The target is the divalent-cation tolerance protein CutA from Pseudomonadota.

Target sequence: MAVIAVLTNLPDSETAFNLAREVVHLRLAACANVLAPATSFYRWEGREEQATEVPVLIKSTPECYVRLESAIRKLHPYSLPEIIAWPLEGSPAYLRWVEQECQPEGAAVPKP

Starting nanobody, numbered sequentially along the chain: QVQLVESGGGLVQAGGSLRLSCAASGYTDSIWRMGWFRQAPGKEREGVAAMYSEVDSTLYADSVKGRFTISRDKGKNTVYLQMDSLKPEDTATYYCAATLRIGPRKPEVQWGQGTQVTVSS

Here is the predicted structure of the unmutated complex.
Amino acid sequence: MAVIAVLTNLPDSETAFNLAREVVHLRLAACANVLAPATSFYRWEGREEQATEVPVLIKSTPECYVRLESAIRKLHPYSLPEIIAWPLEGSPAYLRWVEQECQPEGAAVPKP
Amino acid sequence: QVQLVESGGGLVQAGGSLRLSCAASGYTDSIWRMGWFRQAPGKEREGVAAMYSEVDSTLYADSVKGRFTISRDKGKNTVYLQMDSLKPEDTATYYCAATLRIGPRKPEVQWGQGTQVTVSS
Repeated sequence: MAVIAVLTNLPDSETAFNLAREVVHLRLAACANVLAPATSFYRWEGREEQATEVPVLIKSTPECYVRLESAIRKLHPYSLPEIIAWPLEGSPAYLRWVEQECQPEGAAVPKP
Repeated sequence: QVQLVESGGGLVQAGGSLRLSCAASGYTDSIWRMGWFRQAPGKEREGVAAMYSEVDSTLYADSVKGRFTISRDKGKNTVYLQMDSLKPEDTATYYCAATLRIGPRKPEVQWGQGTQVTVSS
């Protein structure tokens, strides 16, 4: 039974809500939590900066990860979005539910 | 770098239809999302519809769902807003907007100059 968490940070609630809704709609995630705003501290172009961001915590499976990451990149307004993942343990019933809800996007036949 | 040109506004009677166009030019590879906002006199600008560049997903304001349809030309940087079953409440200046991926963490919004839509009762 394998479940992963995926975290990404959006610049505002509107983009966070849209991303969360879409990854669940696409069955690339069972659940996406839009969390309270966070303050991010980072370095960019040699300067220390900070920004307010809205975290989205996604519950998914390793089988969905590649397609989930691709969807996040397309739904994210940053050119270098934070997308990190880690394995989860938890109640067996919840983990089974996550596996059942996640459907890797199509066994589409690759054709030119 | 990105320029947006709207067209298609005008005067129409309630129940009628209009189709707005927005053509993007310049560095259009940076466009992440395009769509339409509107602003009626004395009101704040509000989002109407949007379309992502790379995913087949659209967004609509609740007030226009089922009446308005956003679409785009395949292979072109032109988006359209088909507005059906127009109501006097839809009267506003309509603005095309594009959100651009310029830097790793700095999306920017480019606006068109706006086109007037007037719906008479």

Every structure and outcome here comes from a computer prediction of the interface, not from measurement.

## Mutant 1: positions 57, 101 and 107

The binder takes three changes: S to R at position 57, R to H at 101 and P to E at 107. S57 grazes target E22, and P107 rests on target P77 and Y78. R101 hydrogen-bonds to the target backbone at R73, K74 and H76 and lies along P77 to S79.

The mutant's predicted grip is far looser, so the starting design remains the baseline. No reliable pose emerges. Losing the arginine's hydrogen bonds is a plausible cause, but the three effects cannot be separated.

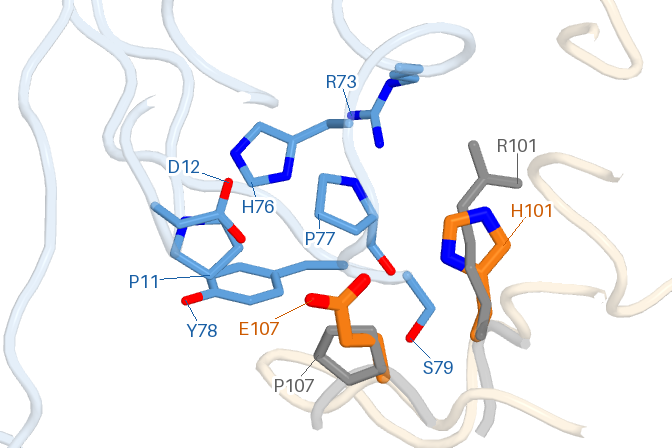
R to H at 101 and P to E at 107 near target H76 to S79, with old side chains gray, new ones orange and target residues blue. Here and below, any dashes link polar atoms that lie close in one sampled model; a bond that most other predictions lack is treated as absent in the text.

## Mutant 2: position 104

The change is P to Y at position 104, in CDR3. The proline sits against target W44 and L80 and shares a backbone hydrogen bond with S79.

Predicted affinity is about the same, and the baseline stays. The tyrosine keeps both packing contacts and adds target Y42, but the hydrogen bond disappears. Gain and loss may cancel.

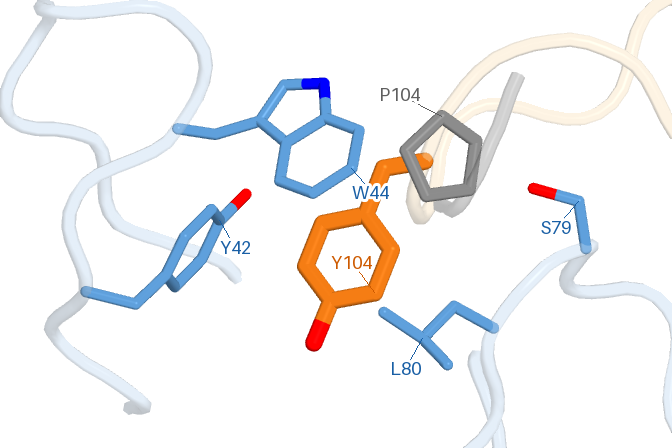
P to Y at 104, with target Y42, W44, S79 and L80.

## Mutant 3: positions 32, 101 and 104

This mutant combines W to A at position 32, R to L at 101 and P to H at 104. W32 nestles against target T15, L75, H76 and P77 and hydrogen-bonds to the backbone of K74 and H76. R101 bonds to the same stretch, while P104 meets target W44, S79 and L80.

Modelled binding deteriorates sharply, and the changes are dropped. The binder cannot be placed with confidence. Neither alanine nor leucine has a side chain that donates hydrogen bonds, which may matter, though no single change can be blamed.

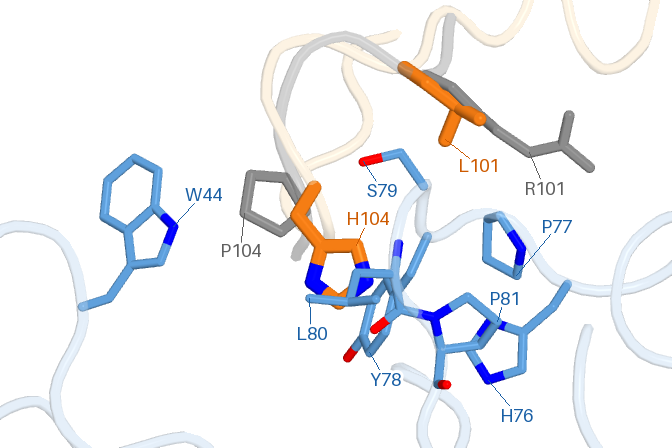
R to L at 101 and P to H at 104, laid onto the baseline pose near target W44 and H76 to P81.

## Mutant 4: position 107

Next comes P to S at position 107, where the proline ring lies against target P77 and Y78.

With serine there, the binder is predicted to bind more strongly, and this becomes the baseline. S107 only brushes target P77, but nearby hydrogen bonds rearrange. Binder R101 trades the backbone of target K74 for that of Y78, and the backbone-to-backbone bond with target S79 passes from binder P104 to G103. Removing the rigid proline may let CDR3 settle more comfortably.

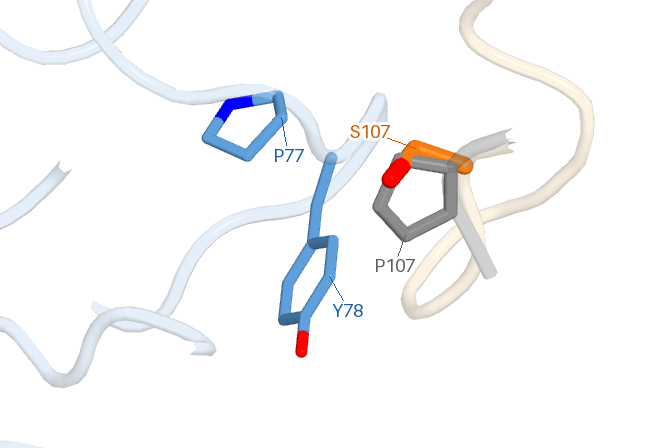
P to S at 107, beside target P77 and Y78.

## Mutant 5: position 101

The sole change is R to Q at position 101. The arginine now bonds to the target backbone at R73, H76 and Y78 and packs along P77 to S79.

The computed grip is far looser than before, so arginine stays. There is no dependable pose to inspect. Glutamine is polar but shorter and uncharged, and probably cannot bridge several backbone carbonyls as arginine's guanidinium group can.

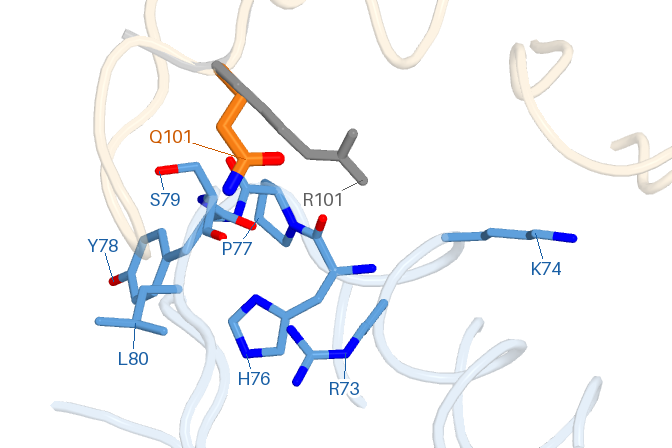
R to Q at 101, laid onto the baseline pose near target R73, K74 and H76 to L80.

## Mutant 6: position 59

This mutant has L to Y at position 59, a CDR2 residue that leans on target N18.

Predicted affinity declines, and leucine is kept. Y59 finds no stable contact. Binder Y52 gains a hydrogen bond to target N18, but binder R101 loses its bond to target Y78 and its packing on S79. The larger ring may fit poorly and nudge the binder aside.

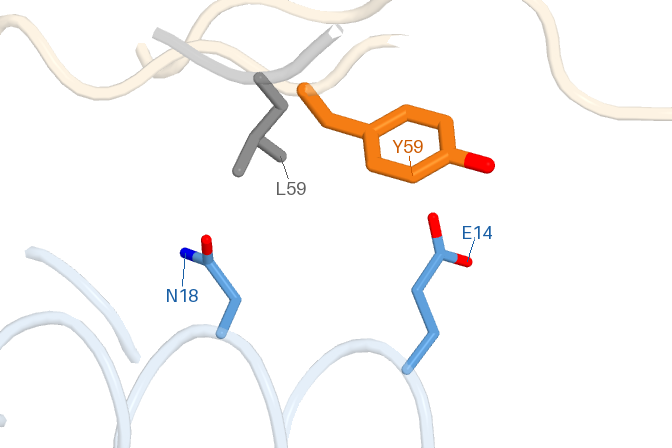
L to Y at 59, near target E14 and N18.

## Mutant 7: position 105

The change is R to T at position 105. The arginine lies against target Y42 and Y78 and forms a salt bridge with E53.

Binding weakens in the model, leaving the baseline unchanged. Threonine retains only the contact with target Y78. The likely reason is that a short, neutral side chain can neither span both rings nor pair with the glutamate's charge.

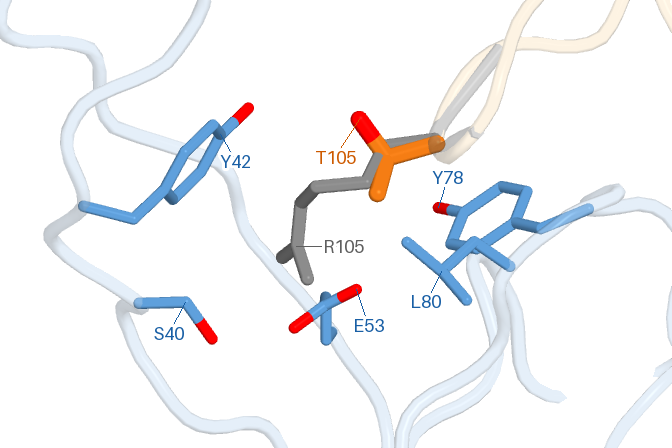
R to T at 105, with target Y42, E53 and Y78.

## Mutant 8: position 52

Here Y to V at position 52 replaces a CDR2 ring that rests on target L75.

Carrying valine, the binder is expected to bind less strongly, so tyrosine stays. V52 merely grazes target K74, and binder R101 no longer packs against target S79. Valine seems too short to reproduce the tyrosine's fit.

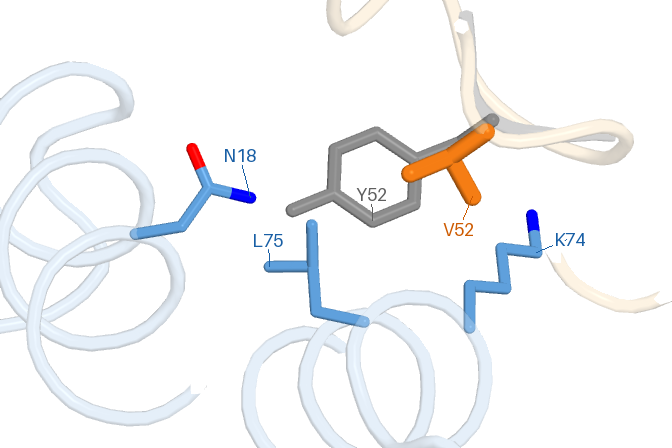
Y to V at 52, near target N18, K74 and L75.

## Mutant 9: position 52

The same tyrosine, in contact with target L75, now undergoes Y to P at position 52.

The predicted grip is looser than the baseline's, and the change is set aside. Proline makes no lasting target contact. It probably lacks the reach, and it may also strain the local backbone.

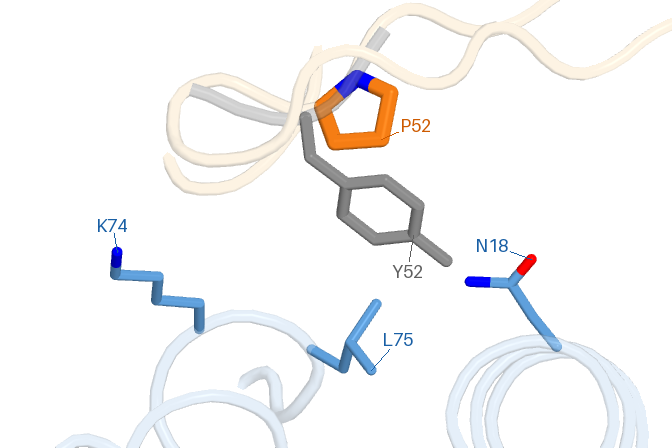
Y to P at 52, near target N18, K74 and L75.

## Mutant 10: positions 30, 56 and 109

Each CDR receives a change: S to T at position 30, D to P at 56 and V to R at 109. None of the old residues touches the target consistently.

Predicted affinity improves, and all three join S107 in the baseline. P56 lightly touches target P112, while T30 and R109 make no steady contact. These contacts do not explain the gain, and no one change can take the credit.

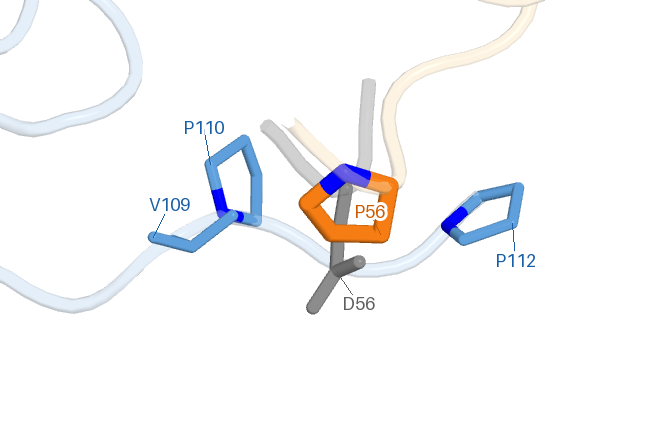
D to P at 56, near target V109, P110 and P112.

## Mutant 11: position 52

On this baseline, Y to R at position 52 replaces the ring packed against target L75.

Computed binding falls steeply, so tyrosine is retained. No trustworthy pose results. A flexible, charged side chain may be a poor neighbor for the target's nonpolar leucine.

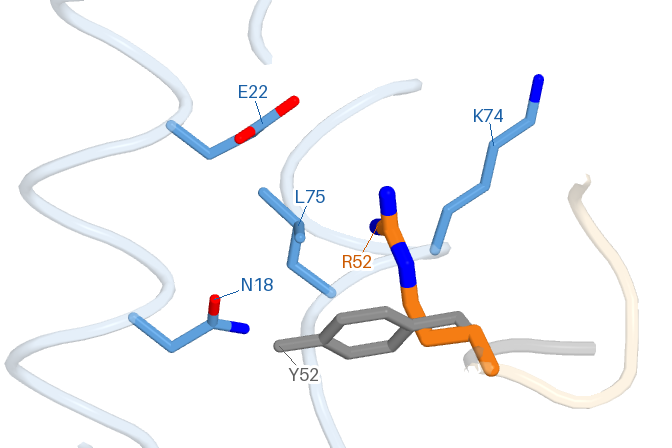
Y to R at 52, with target N18, E22, K74 and L75.

## Mutant 12: position 54

The change is E to L at position 54, where the glutamate lies against target K74.

With leucine, the binder is predicted to bind less strongly, and the baseline stands. L54 still packs against target K74, but binder R101 loses its bond to the backbone of target Y78. A negative charge may help near the lysine, even though no salt bridge is seen.

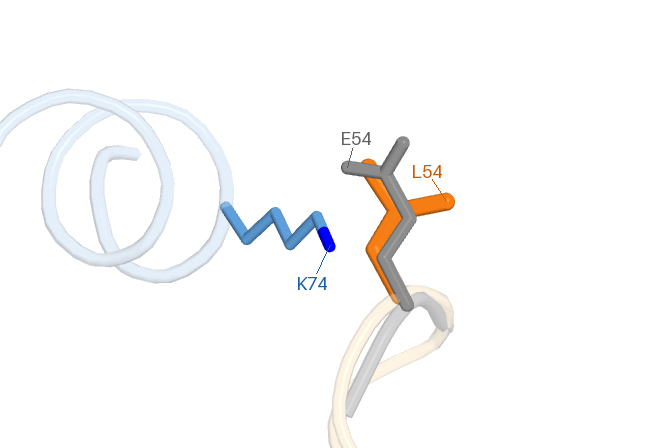
E to L at 54, beside target K74.

## Mutant 13: position 52

This mutant carries Y to E at position 52, again replacing the partner of target L75.

Its modelled grip is far looser, and it is not carried forward. The pose is too uncertain to read. Since both charges fare badly here, losing the tyrosine or burying a charge seems a likelier cause than the charge's sign.

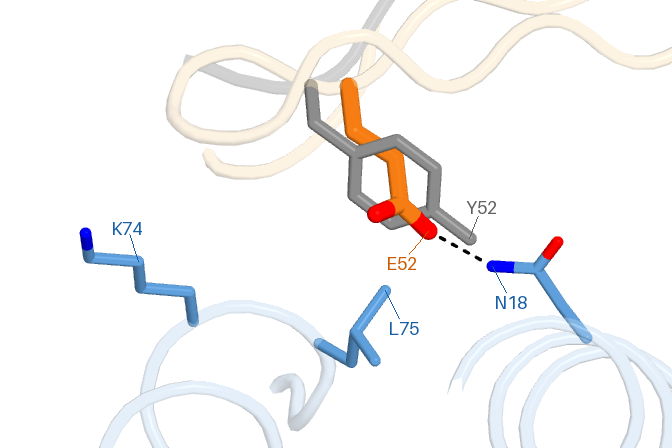
Y to E at 52, near target N18, K74 and L75.

## Mutant 14: positions 56, 103 and 107

The changes are P to Y at position 56, G to N at 103 and S to L at 107. In the baseline, P56 brushes target P112, G103 hydrogen-bonds through its backbone to target S79, and S107 rests on target P77.

Predicted affinity declines, so none is kept. Y56 grazes target E22, N103 preserves the glycine's bonds, and L107 packs against target P11 and P77. Elsewhere, binder W32 loses contact with target T15, and binder R101 and P104 lose their bonds to target Y78 and L80, respectively. The added bulk may displace these anchors, though which change matters is unclear.

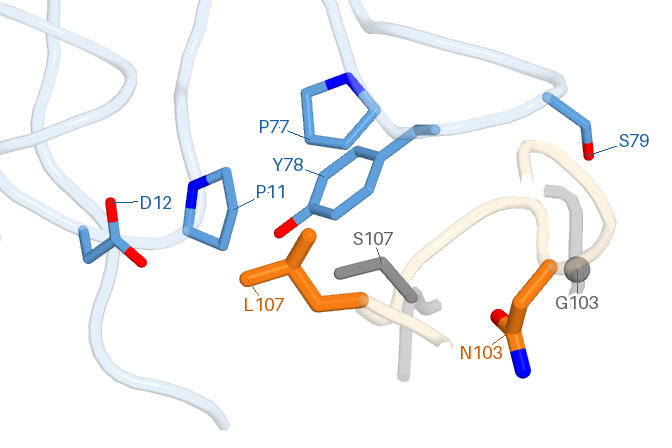
G to N at 103 and S to L at 107, with target P11 and P77 to S79.

## Mutant 15: position 59

L to Y at position 59 returns, now on the baseline containing T30, P56 and R109. The leucine still sits against target N18.

Modelled binding deteriorates greatly, and leucine again stays. Y59 hardly reaches target N18. Binder R101 switches a hydrogen bond from target Y78 to K74, and binder R109 gains a salt bridge with target E14. As before, the ring may shift the binder, at a cost that new contacts do not repay.

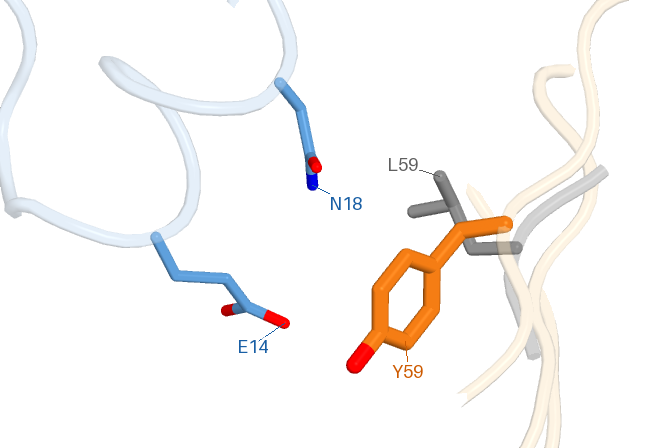
L to Y at 59, beside target E14 and N18.

## Mutant 16: position 52

Y to F at position 52 removes the hydroxyl from the ring that contacts target L75.

Bearing phenylalanine, the binder is predicted to bind far less strongly, and the baseline is unchanged. F52 still packs against target L75, so the contacts do not explain the drop. The hydroxyl may have a polar or structural role that they do not reveal.

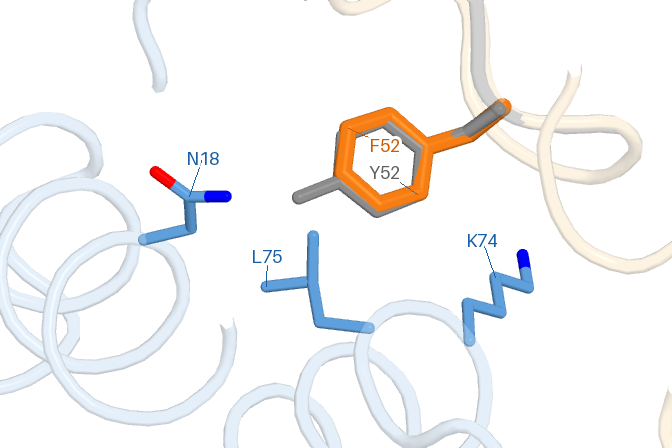
Y to F at 52, near target N18, K74 and L75.

## Mutant 17: positions 59, 105 and 107

This mutant joins L to I at position 59, R to S at 105 and S to N at 107. L59 touches target N18 and S107 touches target P77, while R105 meets target Y42 and Y78 and pairs with E53.

The predicted grip is much looser, and all three are discarded. Their packing partners remain, but the salt bridge to target E53 becomes a hydrogen bond. Binder R101 and P104 lose their bonds to target Y78 and L80, although P104 gains contact with target Y42 and binder K106 forms a salt bridge with target E49. Losing R105 plausibly contributes, since mutant 7 also declines without it.

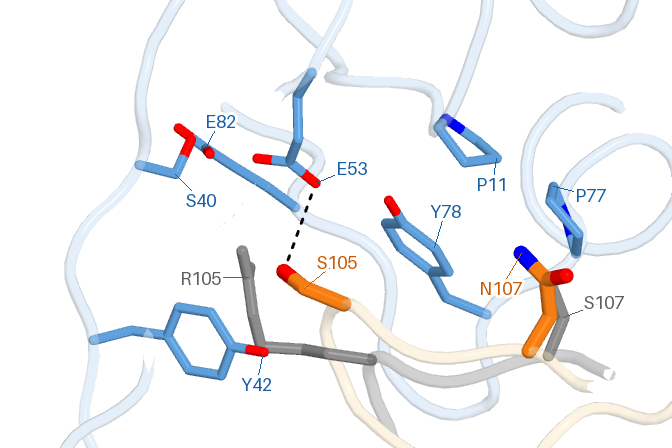
R to S at 105 and S to N at 107, with target Y42, E53, P77 and Y78.

## Mutant 18: position 57

The change is S to L at position 57. In the baseline, this serine hydrogen-bonds to target E22.

Predicted affinity improves, and the mutant becomes the baseline. L57 gives up the hydrogen bond and packs against target E22 instead. Glutamate has a nonpolar stem, and covering it may be worth more than a bond that water could supply.

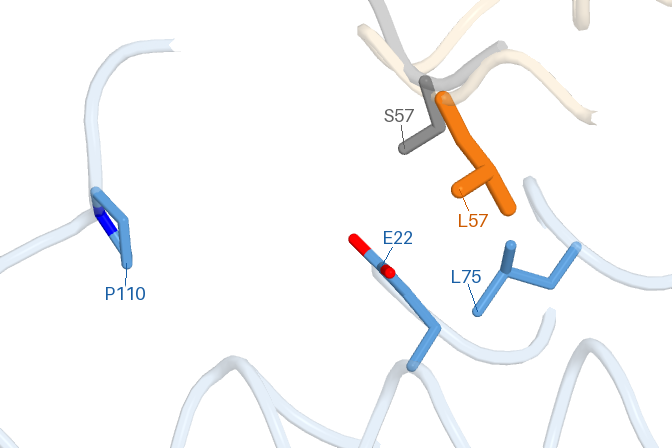
S to L at 57, with target E22, L75 and P110.

## The resulting design

The best design is mutant 18, predicted to bind far better than the start and modelled with a confident interface. It carries S to T at position 30, D to P at 56, S to L at 57, P to S at 107 and V to R at 109.

Final sequence: QVQLVESGGGLVQAGGSLRLSCAASGYTDTIWRMGWFRQAPGKEREGVAAMYSEVPLTLYADSVKGRFTISRDKGKNTVYLQMDSLKPEDTATYYCAATLRIGPRKSERQWGQGTQVTVSS

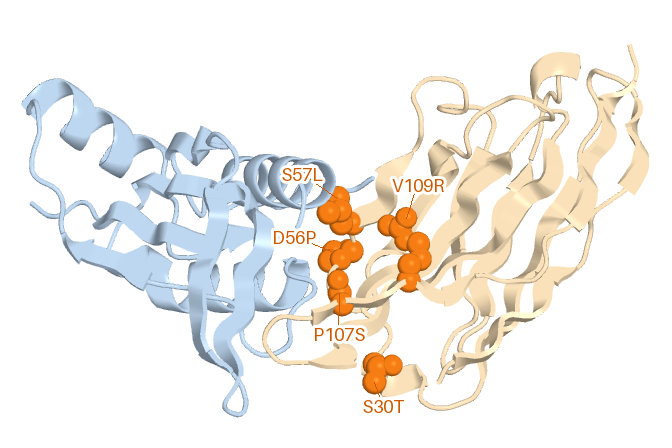
The whole final complex, with the target pale blue, the binder pale orange and side chains that differ from the start as orange spheres.

## What CutA wants from a binder

The predictions favor a binder that holds target R73 to L80, where a helix ends in a loop with accessible backbone. Binder R101 supplies a long side chain with several hydrogen-bond donors, while G103 and P104 pair backbone with backbone. Binder W32 adds broad aromatic packing and hydrogen bonds, though it is never changed alone. On the flanks, binder R105 lies against two target tyrosines and pairs with target E53, and the untested binder R33 pairs with target E14.

In CDR2, the predictions favor tyrosine specifically at 52, glutamate over leucine at 54, and leucines at 57 and 59 against the target helix bearing N18 and E22. In CDR3, serine is preferred to proline at 107, and tyrosine is tolerated at 104. Binder T30, P56 and R109 are supported only as a group.

The predictions argue against shortening or neutralizing the arginines at 101 and 105, placing tyrosine at 59, or replacing Y52, even with phenylalanine. They also counsel caution with changes that disturb binder R101 from a distance, since its bond to target Y78 disappears in several mutants with weaker predicted binding.